# Shaping an antibody interface against topoisomerase II

The target is a gammaproteobacterial sequence annotated as topoisomerase II, possibly a single domain of it. Its binding site combines two helical stretches with the loops that follow them.

Target sequence: MHTVIVDISISADEFIKHYQFSGAVVSTHSRDGRSVRFPANILQRFITHTGVKGSFRIQFDHGGKFSGVERL

Starting antibody Fv: VH: EVQLVQSGGDLVQPGGSLRLSCAVSGFTFSDYDMTWVRQAPGRGLEWVSLINTDDITHYADSVKGRFTISRDNSKNTLYLQMNSLRVEDTAVYYCARLLRIDGINRGLDYWGQGTLVTVSS VL: DIQMTQSPSALSASVGDRVTITCQASQDILSLLNWYQQKPGKAPKLLIYDASTLHTGVPSRFSGGGSGTDFTFTISSLQPEDIATYYCHQSLPAPMTFGQGTKVELK

The two are predicted to dock like this:
Amino acid sequence: MHTVIVDISISADEFIKHYQFSGAVVSTHSRDGRSVRFPANILQRFITHTGVKGSFRIQFDHGGKFSGVERL
Amino acid sequence: EVQLVQSGGDLVQPGGSLRLSCAVSGFTFSDYDMTWVRQAPGRGLEWVSLINTDDITHYADSVKGRFTISRDNSKNTLYLQMNSLRVEDTAVYYCARLLRIDGINRGLDYWGQGTLVTVSS
Amino acid sequence: DIQMTQSPSALSASVGDRVTITCQASQDILSLLNWYQQKPGKAPKLLIYDASTLHTGVPSRFSGGGSGTDFTFTISSLQPEDIATYYCHQSLPAPMTFGQGTKVELK
Repeated sequence: MHTVIVDISISADEFIKHYQFSGAVVSTHSRDGRSVRFPANILQRFITHTGVKGSFRIQFDHGGKFSGVERL
Repeated sequence: EVQLVQSGGDLVQPGGSLRLSCAVSGFTFSDYDMTWVRQAPGRGLEWVSLINTDDITHYADSVKGRFTISRDNSKNTLYLQMNSLRVEDTAVYYCARLLRIDGINRGLDYWGQGTLVTVSS
Repeated sequence: DIQMTQSPSALSASVGDRVTITCQASQDILSLLNWYQQKPGKAPKLLIYDASTLHTGVPSRFSGGGSGTDFTFTISSLQPEDIATYYCHQSLPAPMTFGQGTKVELK
């Protein structure tokens, strides 16, 4: 089990266009430079008119599988 | 021009199975996400399932594990396989297309005529 | 899941009256809010998508507004053919959800 912090800035239109009903994966880097991949849909509940923007703590289980997310 | 023609409704017993079909024409089926929506007698609309253009599926919690949405782009047909049917699944079932504008899904712009599924002893 | 709370559940109005129906989402759904008309024994018909955009062929007496969590649907001058049940619907994420409907009747 481990966590990473990612900074996300995706416009509302871009997020919906690519992730609304897809199984798409966001590929990015954490603040400490590690490569991070996670399902885009875990961010859906954070969308606003300005998109999905902010810092997020993402939790992974021992198998490297997504297990939680929170906005910081 | 756009048509969604449904079939497969029936009276079945609890625990039974049924497959609904929705044959489409008048648009490029493979370009659109598709849905099933149901309406119990005298009740409101309830979303059931969605399948996107890459065959990724979504289900309402009330049907997860029992219903399977699928599509056959070569036959321009959407399906809903319903297993382990319950009395509360009794409803008119509609297939519908998601309106897509600028790559974003909006409302349900075309609907099938509806097919009645009755689950009763 | 996003709950859609629609009100009123029923109303009676006269021909020519202005009719307003409200819809509240339990969280921000931006403008991905749709309105449908359904007559008995028929499939729903899309009237408005994106909160305020009239679908093709929909008469201009129908309008919609709002964004975020609070939305309105208005018939500026009720006609006899507008007697139906109206539903709001959010299409931002799955599970997609509907309001419980508003039955509009002639007084």

Numbering runs sequentially along each chain. Antibody residues carry the label VH or VL, and unlabelled residues belong to the target. Each design is compared with the template, the best design so far. All structures and effects on binding here are computed predictions, not measurements.

## CDR-H3 beside Gln20 and Phe21

The first design is VH His58Phe/VH Asn105Val. Both original residues lie against Phe21, and VH Asn105 also hydrogen-bonds to Gln20 through its backbone. The design is a poorer predicted binder. It yields no reliable model of the complex, so contacts cannot explain the loss.

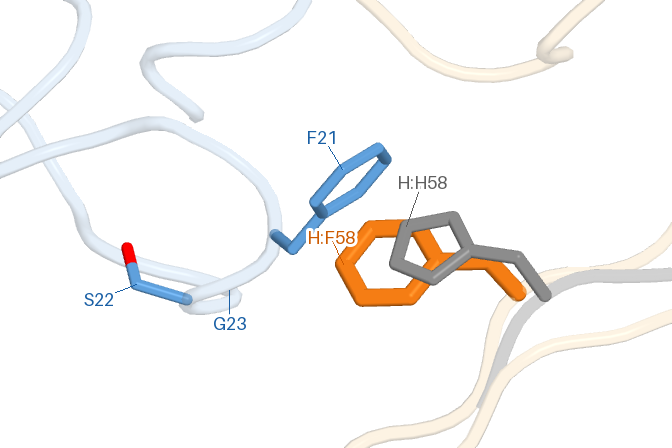
VH His58Phe near Phe21, Ser22 and Gly23, with the old side chain gray, the new one orange and target residues blue. These views use one predicted model apiece and draw its polar contacts as dashes; the text goes by what most predictions agree on, which may be fewer bonds.

VH Asn105Leu/VL Asp28Glu changes the same asparagine, along with an aspartate that grazes Ile47, Thr48 and His49. This too is a poorer predicted binder, with an uncertain placement. CDR-H3 may need a small, neutral, polar side chain here, although the longer VL glutamate could also be responsible.

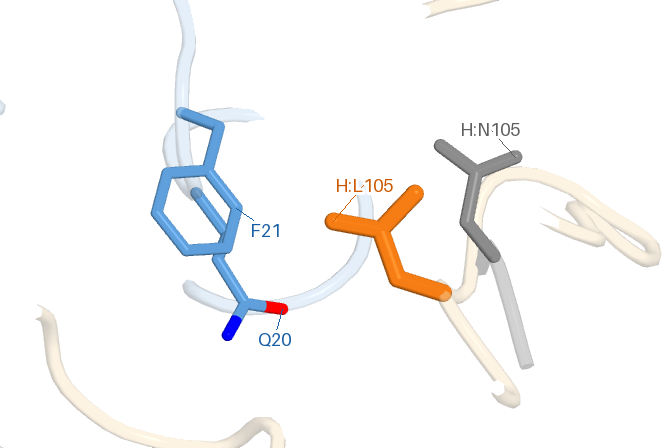
VH Asn105Leu beside Gln20 and Phe21.

In VH Asn105Tyr/VL Leu32Ile, the asparagine by Gln20 and Phe21 becomes aromatic, and a leucine touching Ile16 changes its branching. The result is a much poorer predicted binder, with no dependable pose. The ring may crowd CDR-H3, but the two effects cannot be separated.

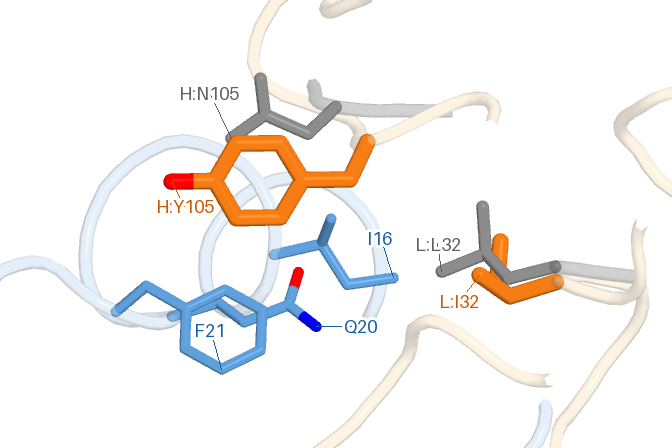
VH Asn105Tyr/VL Leu32Ile with Ile16, Gln20 and Phe21.

## The VL loops along Ile16 and Gln44 to His49

VL Leu30Ile/VL Ser91Tyr alters a leucine resting on Ile47, Thr48 and His49 and a serine whose backbone bonds to Gln20. This design is a far poorer predicted binder, and its contacts are unresolved. Replacing a small serine with tyrosine is the larger change and could displace CDR-L3.

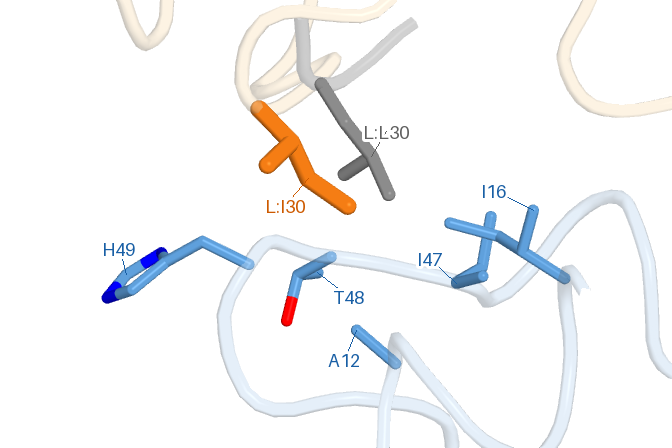
VL Leu30Ile near Ile16, Ile47, Thr48 and His49.

Next comes VH Gly103Asn/VL Leu92Val. The glycine only brushes Lys17, while the leucine sits against Ile16 and Ile47. The pair gives a much poorer predicted binder that cannot be placed with confidence. Valine may be too short to reach both isoleucines, or CDR-H3 may need glycine's backbone freedom.

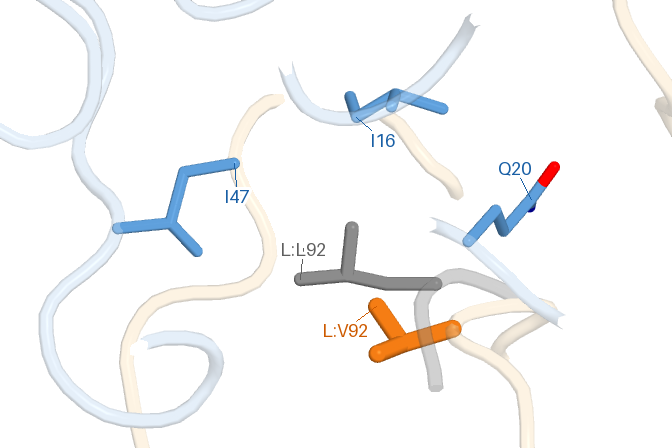
VL Leu92Val laid onto the template's pose, with Ile16, Gln20 and Ile47.

VL Leu30Ile/VL Pro93Val repeats the mutation facing Ile47 to His49 and replaces a proline that contacts Gln44. This design is a better predicted binder and becomes the template.

Both new side chains keep their predecessors' partners. Nearby, VL Asp28 now meets Thr48 and hydrogen-bonds to the His49 backbone. Gln20 gains a bond from the VL Leu92 backbone and loses the one from VH Asn105. Removing proline's constraint plausibly lets the VL loops settle closer, though neither mutation is tested alone. Since VL Ile30 is tolerated here, VL Ser91Tyr is the likelier cause of the earlier loss.

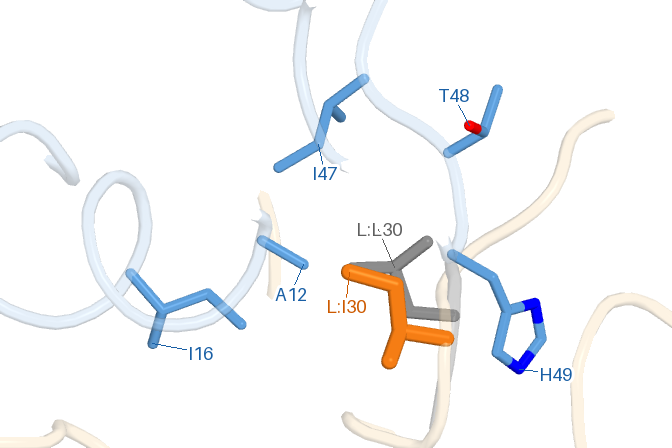
VL Leu30Ile with Ala12, Ile16, Ile47, Thr48 and His49.

## CDR-H2 and the loop from Phe21 to Gly23

VH Ile56Phe/VL Leu32Lys changes an isoleucine touching Ser22 and the leucine on Ile16. A better predicted binder results, and both mutations carry forward.

VH Phe56 covers Gly23 as well as Ser22, and VL Lys32 still contacts Ile16, while VH Ile104 loses its packing with Ile16 and Lys17. A flat ring probably suits this stretch, where small side chains leave the target's backbone accessible. Lysine's long hydrocarbon stem may stand in for leucine.

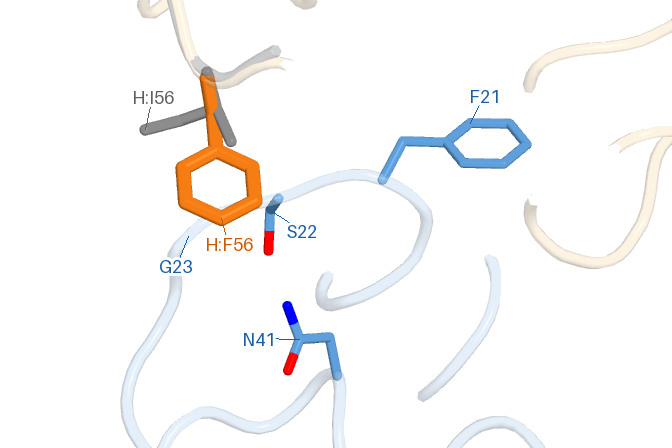
VH Ile56Phe near Phe21, Ser22, Gly23 and Asn41.

VH Asp33Phe/VH Asn52Tyr replaces an aspartate at the edge of Phe21 and an asparagine hydrogen-bonded to the Phe21 backbone. It is a far poorer predicted binder, with no trustworthy pose. Tyrosine probably cannot reproduce the short amide's bond, and the added rings may crowd each other.

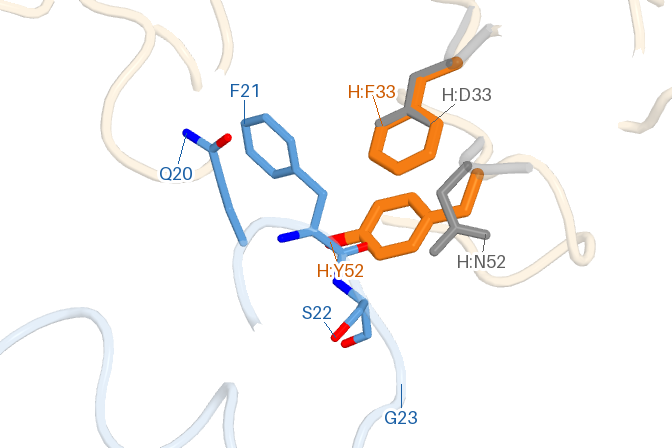
VH Asp33Phe/VH Asn52Tyr laid onto the template's pose, with Gln20 to Gly23.

In VH Phe56Leu/VH Leu98Met, the ring over Ser22 and Gly23 changes together with a leucine against Phe21. The design is a poorer predicted binder. VH Met98 keeps the Phe21 contact and VH Ile104 regains Lys17, but VH Leu56 reaches only Ser22. The template's hydrogen bond from VH His58 to the Phe21 backbone also disappears. Reduced coverage of this target loop is a plausible cause.

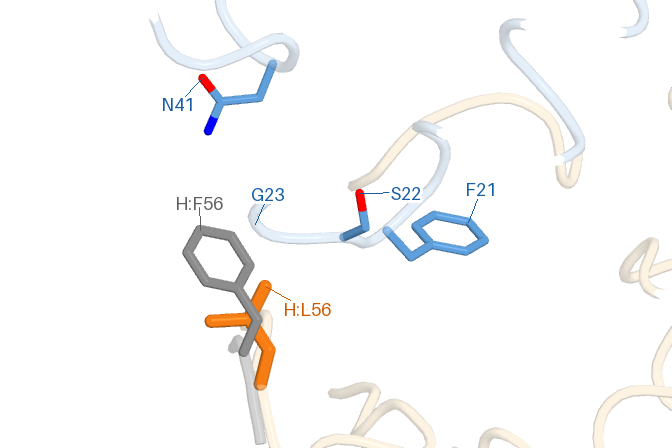
VH Phe56Leu near Phe21, Ser22, Gly23 and Asn41.

## The VH and VL pocket around Phe21, and its rim

VH Leu50Phe/VH Gly103Tyr puts rings in place of a leucine contacting Phe21 and the glycine near Lys17. This makes a much poorer predicted binder whose position on the target is uncertain. The phenylalanine may take space that Phe21 needs, or losing glycine may distort CDR-H3.

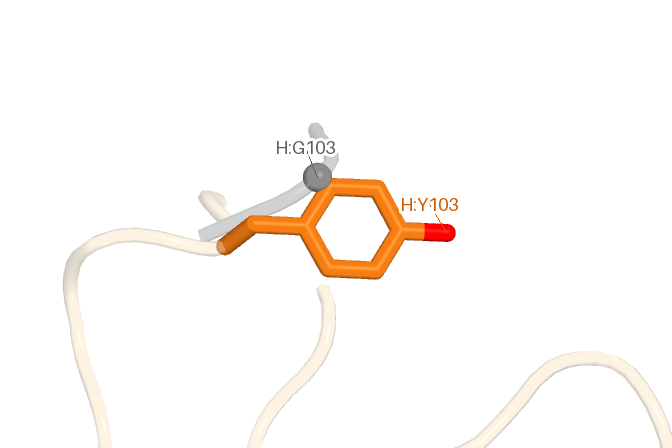
VH Gly103Tyr, with no target residue close enough to be drawn.

VH His58Asn/VL Ala94Leu changes two neighbors of Phe21. The histidine also bonds to the Phe21 backbone, and the alanine's backbone bonds to Gln44. The design is a better predicted binder and takes over as the template.

VL Leu94 keeps both of alanine's interactions, whereas VH Asn58 makes no lasting contact. VH Phe56 now reaches Phe21, and VL Asp28 loses its packing against His49. Leucine may enclose Phe21 more fully while the smaller asparagine leaves room for VH Phe56, but their contributions are not isolated.

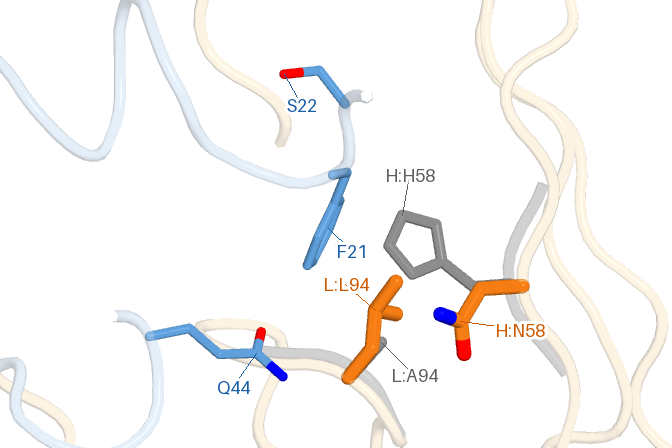
VH His58Asn/VL Ala94Leu with Phe21, Ser22 and Gln44.

VH Asp33Leu/VL Leu94Trp replaces the aspartate skimming Phe21 and the leucine that engages Phe21 and Gln44. It is a comparable predicted binder, so the template stays. VH Leu33 now rests on Phe21, and VL Trp94 adds packing against Gln44 while retaining leucine's interactions. These added contacts bring no evident net benefit.

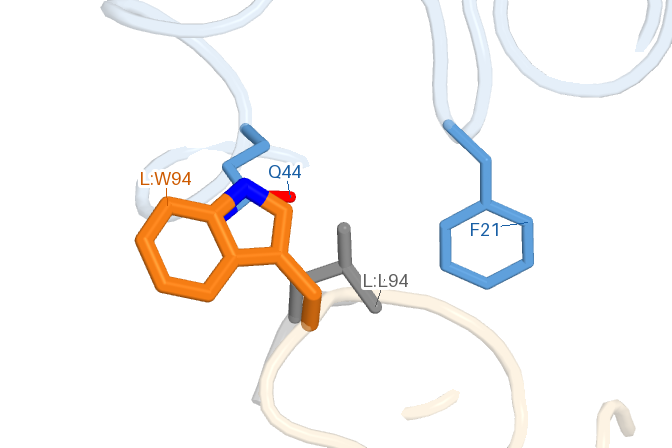
VL Leu94Trp beside Phe21 and Gln44.

VH Gly103Pro/VH Asn105Asp involves residues that only graze the target in this template, the glycine at Lys17 and the asparagine at Gln20 and Phe21. The outcome is a far poorer predicted binder without a reliable pose. Such slight contacts suggest an indirect cause: proline restricts the backbone and aspartate adds charge, and either could reshape CDR-H3.

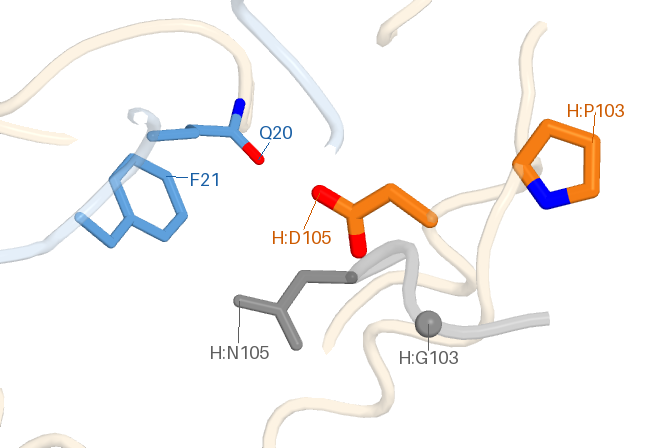
VH Gly103Pro/VH Asn105Asp laid onto the template's pose, with Gln20 and Phe21.

VH Leu50Trp/VH Asp102Glu enlarges the leucine against Phe21 and an aspartate that scarcely reaches Lys17. This is a much poorer predicted binder. VH Trp50 still touches Phe21, VH Glu102 has no stable partner, and VH Ile104 regains Ile16. However, VH Phe56 loses Phe21 and Ser22, and VH Leu98 loses Phe21. The bulky indole appears to push the target away from the rest of the pocket.

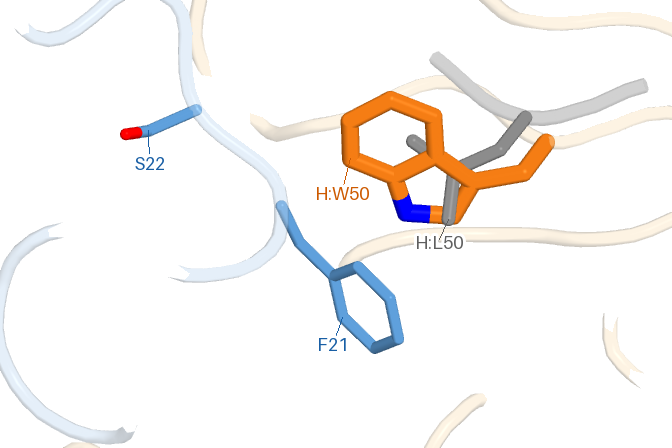
VH Leu50Trp beside Phe21 and Ser22.

VH Phe56Ile/VL Val93Lys replaces the ring spanning Phe21 to Gly23 and the valine on Gln44. A far poorer predicted binder results. VH Ile56 contacts only Ser22, and VL Lys93 merely skims Gln44, Arg45 and Ile47. VL Leu94 loses its bond to Gln44, and VL Met96 loses Phe21. The missing ring and a positive charge near Arg45 may both loosen the fit.

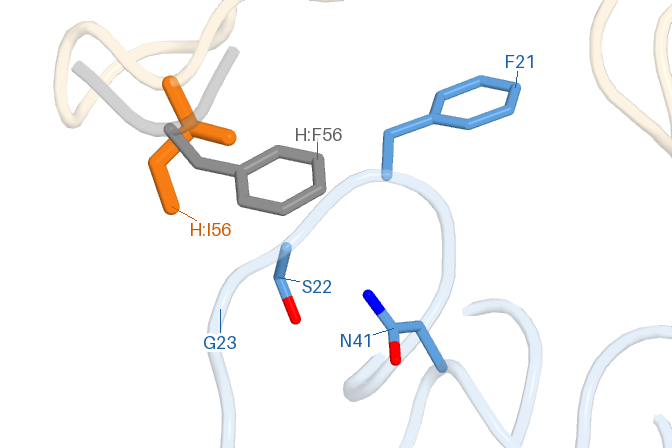
VH Phe56Ile near Phe21, Ser22, Gly23 and Asn41.

## The interface as a whole

The best design carries VH Ile56Phe/His58Asn and VL Leu30Ile/Leu32Lys/Pro93Val/Ala94Leu. It is a far better predicted binder than the starting Fv, and its interface is modelled with confidence.

Final sequence: VH: EVQLVQSGGDLVQPGGSLRLSCAVSGFTFSDYDMTWVRQAPGRGLEWVSLINTDDFTNYADSVKGRFTISRDNSKNTLYLQMNSLRVEDTAVYYCARLLRIDGINRGLDYWGQGTLVTVSS VL: DIQMTQSPSALSASVGDRVTITCQASQDIISKLNWYQQKPGKAPKLLIYDASTLHTGVPSRFSGGGSGTDFTFTISSLQPEDIATYYCHQSLVLPMTFGQGTKVELK

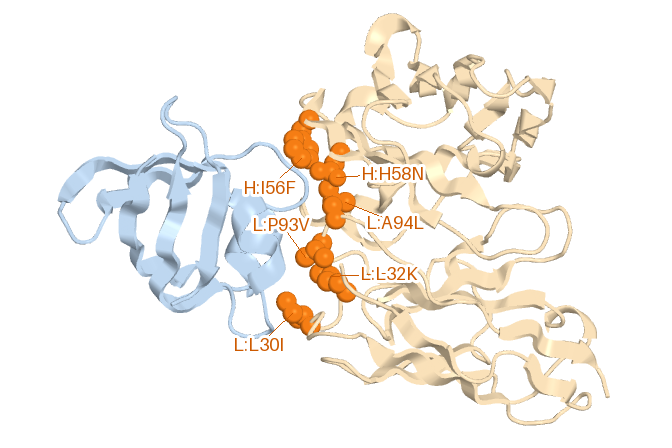
The whole final complex, with the target pale blue, the binder pale orange and side chains that differ from the start as orange spheres.

The predictions favor a hydrophobic pocket around Phe21, lined by VH Leu50, VH Leu98, VL Leu94 and VL Met96. An aromatic ring at VH 56 covers Phe21 to Gly23, and the short amide of VH Asn52 bonds to the Phe21 backbone. Tryptophan appears tolerated at VL 94, with no clear gain.

Across the rest of the site, they favor aliphatic side chains at VL 30, 92 and 93, and a long side chain at VL 32 against Ile16. The CDR-L3 backbone supplies hydrogen bonds to Gln20 and Gln44, and VL Asp28 bonds to His49.

Because the mutations come in pairs, the cautions are inferences. The predictions disfavor rings at VH 50, VH 52 and VL 91, lysine at VL 93, and replacement of VH Gly103 or VH Asn105, which may hold CDR-H3 in shape despite making little contact with the target.